# Mutating a nanobody against a FeoA-like domain

The target is a ferrous iron transporter FeoA-like domain-containing protein from Fusibacter, and the sequence used may be a single domain of it. The site combines a helical surface, bearing both charged and nonpolar side chains, with a neighbouring β-strand. The binder is a 125-residue nanobody.

Target sequence: MALTNAVIGKHVVLNTINGSDKLKRKLRDMGLTDGVRFMPVLKTRNGPMVVEIRGTRLAISDQIAAMLDVTPASV

Starting nanobody: QVQLVESGGGSVQAGGSLRLSCAASGSTLDNYLVGWFRQAPGKEREGVAALLIEDEIAYYADSVKGRFTVSLDNAKNTVYLQMNSLKPEDTALYYCAADPGAGLSSFLGGKLRYWGQGTQVTVSA

Structure prediction before any mutation:
Amino acid sequence: MALTNAVIGKHVVLNTINGSDKLKRKLRDMGLTDGVRFMPVLKTRNGPMVVEIRGTRLAISDQIAAMLDVTPASV
Amino acid sequence: QVQLVESGGGSVQAGGSLRLSCAASGSTLDNYLVGWFRQAPGKEREGVAALLIEDEIAYYADSVKGRFTVSLDNAKNTVYLQMNSLKPEDTALYYCAADPGAGLSSFLGGKLRYWGQGTQVTVSA
Repeated sequence: MALTNAVIGKHVVLNTINGSDKLKRKLRDMGLTDGVRFMPVLKTRNGPMVVEIRGTRLAISDQIAAMLDVTPASV
Repeated sequence: QVQLVESGGGSVQAGGSLRLSCAASGSTLDNYLVGWFRQAPGKEREGVAALLIEDEIAYYADSVKGRFTVSLDNAKNTVYLQMNSLKPEDTALYYCAADPGAGLSSFLGGKLRYWGQGTQVTVSA
């Protein structure tokens, strides 16, 4: 499912990034690699989604969040 | 050539808030990474937050997550660092730095092209 549909506060696993090769490289450099376990922690109205990955946080646009295909993670 | 001027530093009690400004001149920041660094006496300089302006991606280090927010005012060509829930450990000289086309690895390595002179933040217990 797209990250935009994920439950805030529940961990997910990244399946794939549906974007340009340049954007994929940038996101992977920030820790969004295939199979990474991470959690959407905040979504503001008309603002970015915030995700937490291994203790750091990224704020990403709705466009980028829609490009991230994820599955719910166990525990 | 880009010039960066930080402002907004000062003294505040723990739990307080400050907003730092990084005013850029000489170029727009459209394709820049703008990063905030801090250095306390006797410690190495560390990157705390970065904004990849073209991609609208912000990064926050573990030490400041949930407390700091980076943003851009395009009309003023200025990047802000909003610092909330400040702790004595946040006491440092804060720098902004910028680099066209830089990525997170350049930011984490402290290898950015343009640097401001810094603004002092002091958080008392």

Every structure and every effect on binding described here is computed, not measured. Residues are numbered sequentially along each chain, not by an antibody scheme.

In the starting model, the nanobody's A58 and Y60 form backbone hydrogen bonds with the target's A59 and R57, and its framework K65 makes a salt bridge with the target's E52. Its L52, I57 and L104 gather around the target's M30. Each design mutates the running best, initially this starting nanobody, and is compared with it.

## I57H

I57H ranks far worse. The original isoleucine in CDR2 lies against the target's M30, I60 and I64, and with histidine the model cannot place the nanobody reliably. A polar ring is probably a poor match for this oily patch.

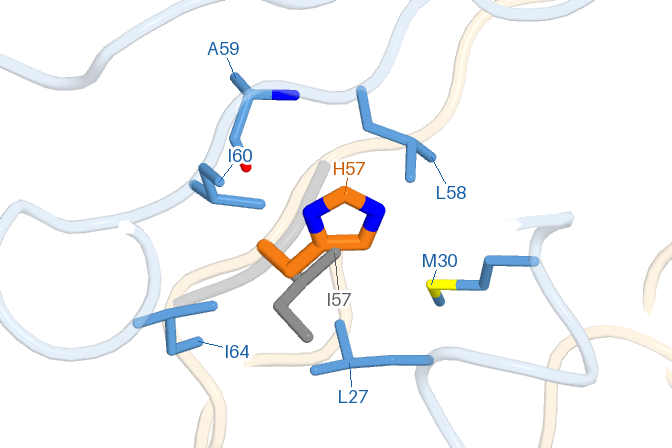
I57H overlaid on the earlier pose near the target's M30, I60 and I64, with the old side chain gray, the new one orange and target residues blue. Dashes in these pictures mark polar contacts in a single prediction; the text follows the consensus of the predictions, so the two can differ.

## A58Q

A58Q is predicted to impair binding severely. This CDR2 alanine pairs its backbone with the target's A59, and the mutant has no dependable pose. Glutamine has the same backbone groups, so its longer side chain may be crowding the paired strands.

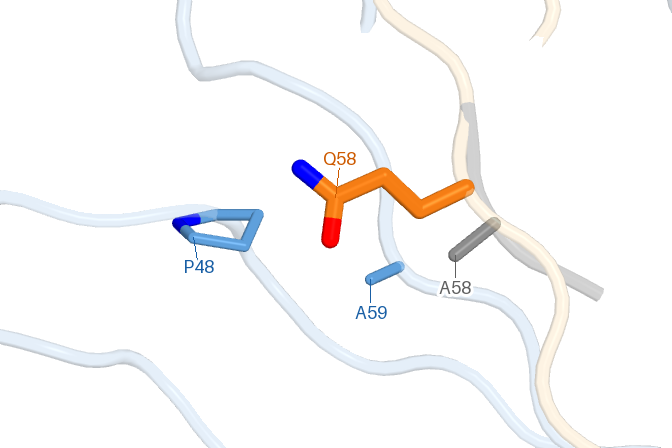
A58Q beside the target's P48 and A59.

## I57L and L104F

With I57L in CDR2 and L104F in CDR3, the nanobody is much less likely to bind, by the model. Both original residues touch the target's M30, and the new complex is too uncertain to read. Both swaps stay hydrophobic, which points to shape, but either could be responsible.

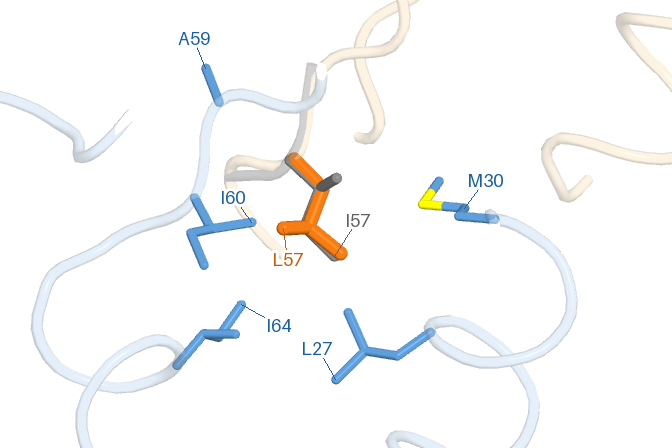
I57L overlaid on the earlier pose near the target's L27, M30, I60 and I64.

## I57M

I57M is predicted to weaken binding sharply. Isoleucine's fit against the target's M30, I60 and I64 gives way to an unsettled pose. Since methionine is also nonpolar, the patch seems to favor isoleucine's compact, β-branched shape as well as its hydrophobicity.

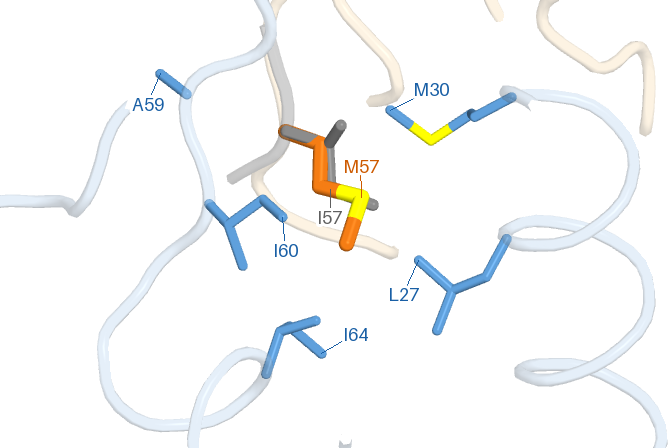
I57M with the target's L27, M30, I60 and I64.

## Y59D

Y59D ranks far below the running best. The CDR2 tyrosine covers the target's T56 and L58, and no trustworthy pose emerges with aspartate. A short, charged side chain presumably cannot replace a broad ring on this strand.

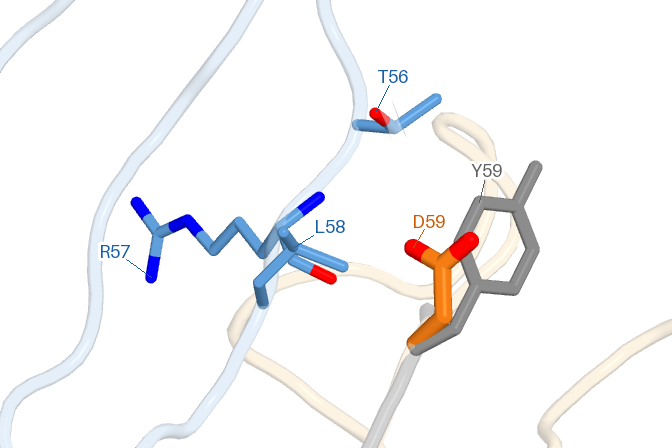
Y59D overlaid on the earlier pose by the target's T56, R57 and L58.

## D55I and L104F

Combining D55I with L104F is predicted to impair binding greatly. The CDR2 aspartate had a salt bridge with the target's K26, the leucine touched the target's M30, and the mutant's placement is uncertain. L104F appears in both this pair and the earlier one, which makes it a suspect without isolating its effect.

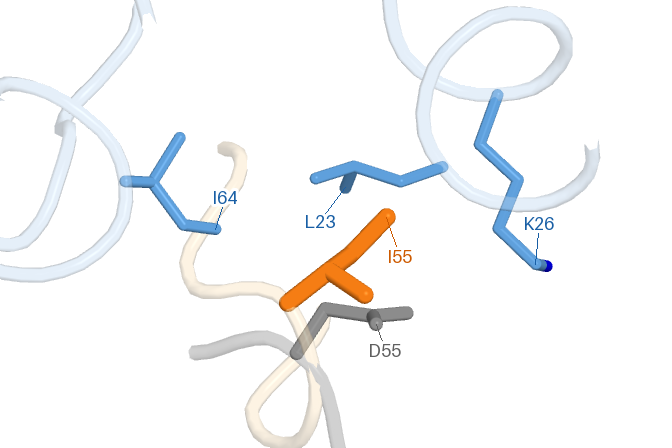
D55I near the target's L23, K26 and I64.

## L104M

L104M is predicted to improve binding, and this design becomes the running best. Methionine rests on the target's M30 just as leucine did, so the contacts do not explain the gain. Its flexible, unbranched chain may simply settle there more comfortably.

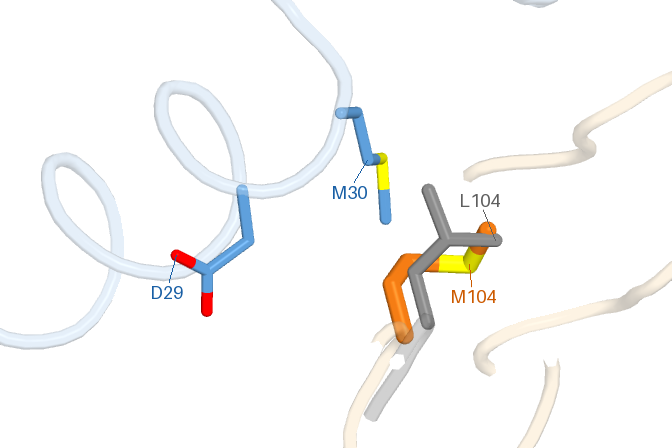
L104M next to the target's D29 and M30.

## E54D

E54D ranks far worse than the L104M design. The CDR2 glutamate only grazes the target's K22 and K26, yet shortening it leaves the model without a reliable pose. Such light contact hardly accounts for the loss, although aspartate may lack the reach to approach the lysines.

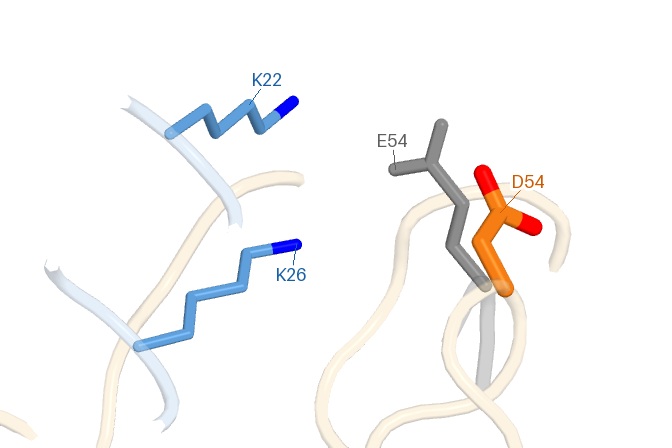
E54D near the target's K22 and K26.

## L52T and D55E

Together, L52T and D55E make the nanobody far less likely to bind, by the model. Before the change, these CDR2 positions supplied a nonpolar contact with the target's M30 and a salt bridge to its K26. Afterwards the pose is unresolved. Threonine offers less hydrophobic surface and glutamate moves the charge outward, and either could matter.

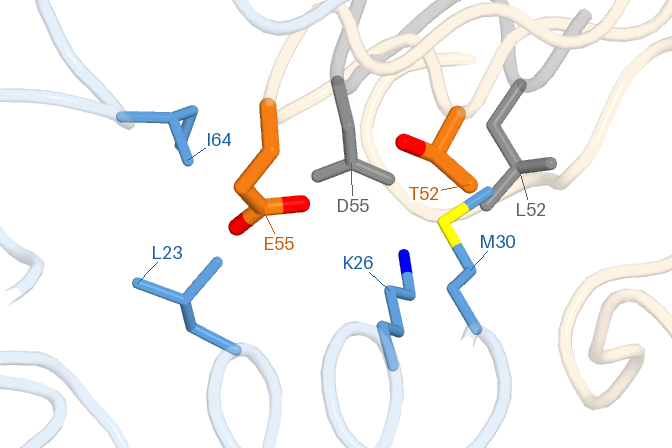
L52T and D55E with the target's L23, K26, M30 and I64.

## D55F and A102G

D55F with A102G is predicted to strengthen binding, and both join L104M in the running best. Position 55 gives up its salt bridge, and the phenylalanine lies against the target's K22, L23 and K26. Lysine's long hydrocarbon stem can make a good partner for a ring. In CDR3, A102 had no steady contact, whereas G102 forms a backbone hydrogen bond to the target's K26.

The nanobody's L52, E54 and I57 also gain contact with the target's K26, K22 and L27, respectively. This suggests a closer fit along the helix, though neither mutation can take sole credit.

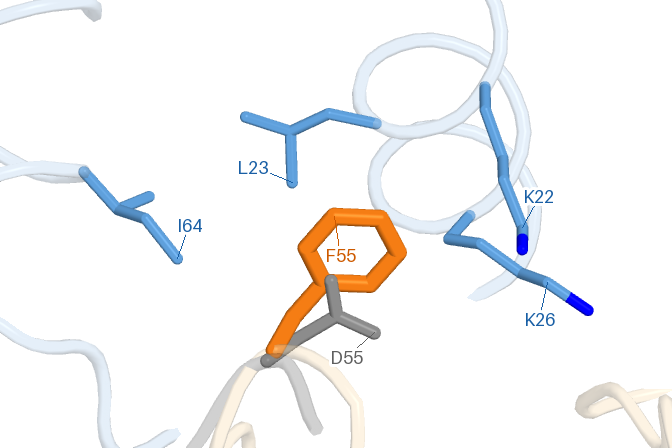
D55F with the target's K22, L23, K26 and I64.

## L52R and Y59L

The pair L52R and Y59L ranks much worse. Arginine still touches the target's K26 and M30, but brings a positive charge close to that lysine. Leucine keeps tyrosine's partners, the target's T56 and L58, and also reaches M30.

Other contacts shift: the nanobody's I57 leaves the target's I64, and its D62 gains a salt bridge to the target's R57 while nearing the like-charged E52. Repulsion is a plausible cause of the drop, but the smaller side chain at 59 may contribute.

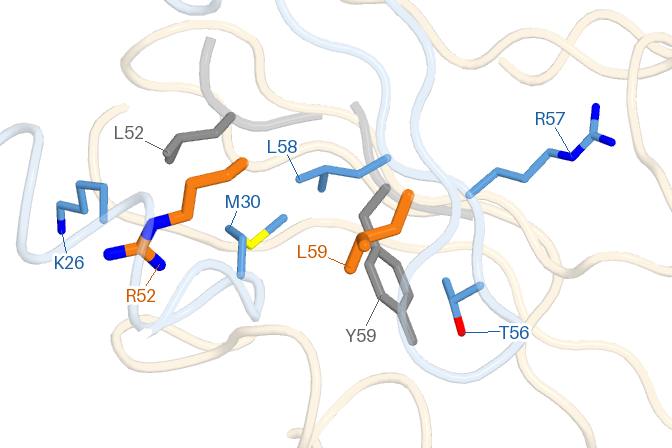
L52R and Y59L with the target's K26, M30, T56 and L58.

## E54L and F55L

E54L plus F55L is predicted to weaken binding drastically. In the running best, E54 forms a salt bridge with the target's K22, while F55 spans its K22, L23 and K26. Two leucines remove both the charge and the ring, and the model finds no convincing arrangement.

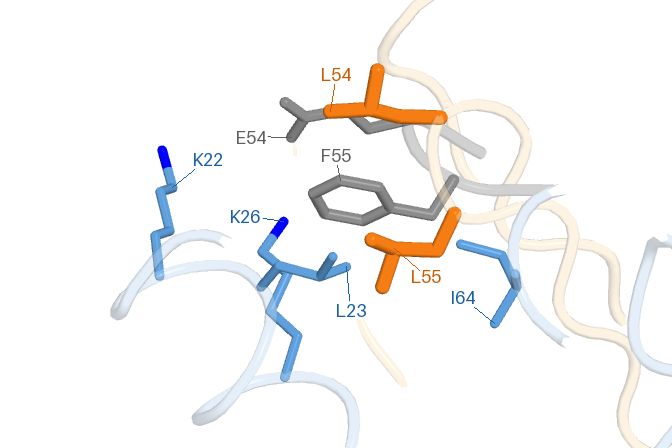
E54L and F55L near the target's K22, L23 and K26.

## F55L

F55L alone also ranks far worse. Leucine still meets the target's L23 and K26 but no longer reaches K22. The nanobody's L52, E54 and I57 lose their added contacts with the helix, although its M104 gains a backbone hydrogen bond to the target's D29. The larger ring appears to support the fit of its neighbours.

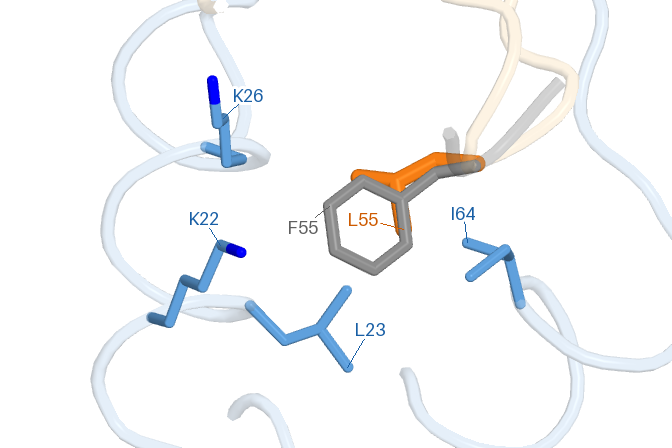
F55L with the target's K22, L23, K26 and I64.

## M104L

Reverting with M104L is predicted to impair binding. Like methionine, leucine now touches the target's D29 and M30, and it even adds a backbone hydrogen bond to D29. The contacts leave the loss unexplained, but it agrees with the earlier preference for methionine.

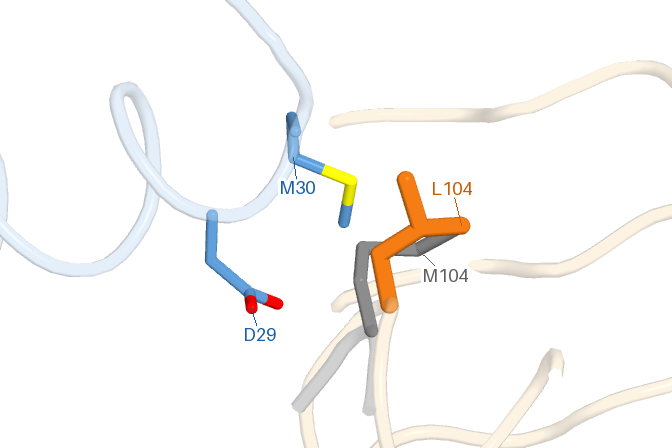
M104L beside the target's D29 and M30.

## Y59W

Y59W ranks about the same, and the running best keeps its tyrosine. Tryptophan covers the same target residues, T56 and L58. This surface seems to accept either aromatic side chain, with no evident reward for extra size.

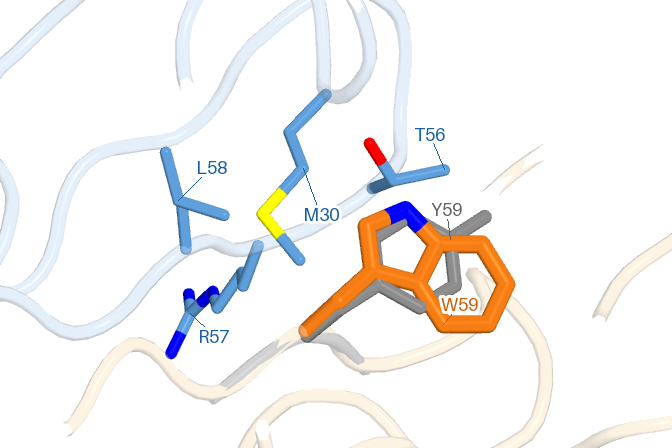
Y59W with the target's M30, T56, R57 and L58.

## E54Q

E54Q leaves the nanobody much less likely to bind, by the model. Glutamate's salt bridge and close contact with the target's K22 are reduced to a hydrogen bond. Glutamine is nearly the same size but neutral, so the charge probably matters. Taken with E54D, this suggests the position needs both charge and length.

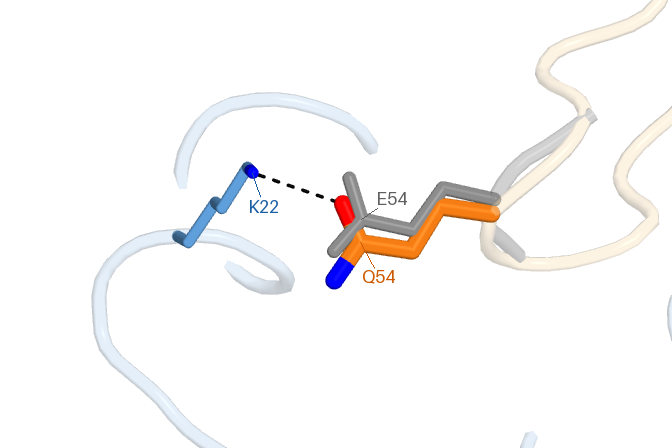
E54Q and the target's K22.

## G103R

G103R ranks better and is carried into the running best. This CDR3 position only brushes the target's K26, whether it holds glycine or arginine, so no new contact explains the improvement. Replacing glycine might steady the loop, but that is conjecture.

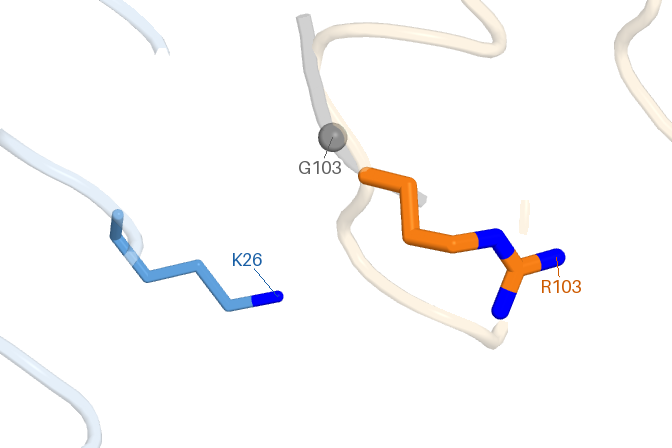
G103R near the target's K26.

## M104L with R103 in place

On the new background, M104L is again predicted to weaken binding, so methionine stays. Leucine keeps the contact with the target's M30 and forms a backbone hydrogen bond to its D29, but no longer nestles against that aspartate. The nanobody's K65 also fits less closely against the target's E52. The extra hydrogen bond apparently does not make up for losing methionine.

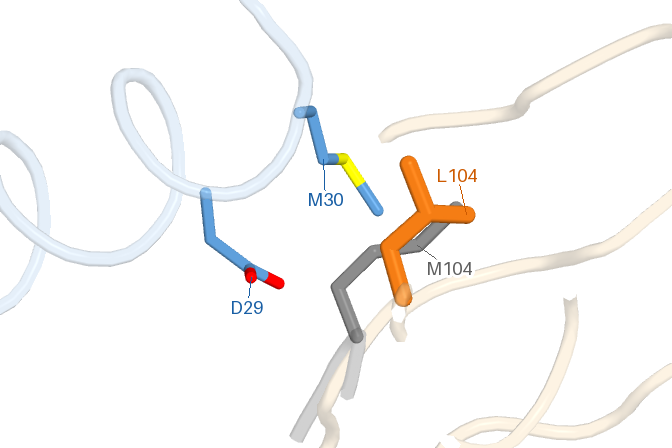
M104L with the target's D29 and M30.

## What this target wants from a binder

The best design overall carries D55F, A102G, G103R and L104M. It ranks far better than the starting nanobody, and its interface is modelled with confidence.

Final nanobody: QVQLVESGGGSVQAGGSLRLSCAASGSTLDNYLVGWFRQAPGKEREGVAALLIEFEIAYYADSVKGRFTVSLDNAKNTVYLQMNSLKPEDTALYYCAADPGGRMSSFLGGKLRYWGQGTQVTVSA

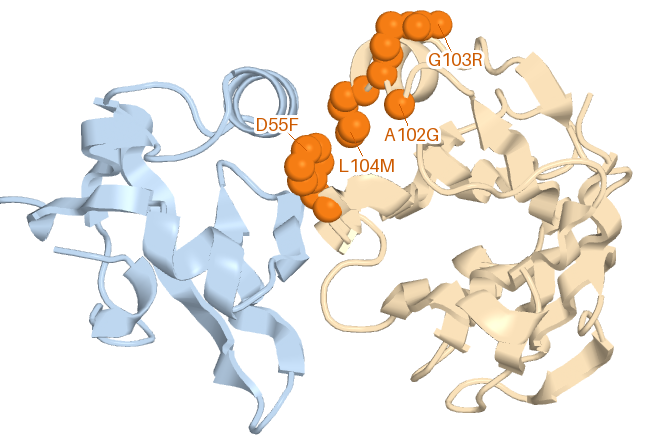
The whole final complex, with the target pale blue, the nanobody pale orange and side chains that differ from the start as orange spheres.

Along the target's strands, the predictions favor keeping the backbone pairing of the binder's A58 and Y60, with a small side chain at 58 and an aromatic one at 59. The binder's K65 retains its salt bridge to the target's E52, though it was never mutated.

Around the target's M30, they favor nonpolar side chains of particular shapes: isoleucine at binder position 57, methionine at 104 and the original leucine at 52, which was changed only in pairs. Toward the target's K22, L23 and K26, they favor glutamate at 54 and phenylalanine at 55. The backbones of the binder's G101 and G102 hydrogen-bond to that K26, and arginine is preferred to glycine at 103 for reasons the contacts do not reveal.

The predictions argue against polar replacements at binder positions 57 to 59 and, less certainly, against a positive charge at 52 or phenylalanine at 104. They also warn against assuming that a similar side chain will do: I57M, E54D, E54Q and F55L each bring a large predicted loss.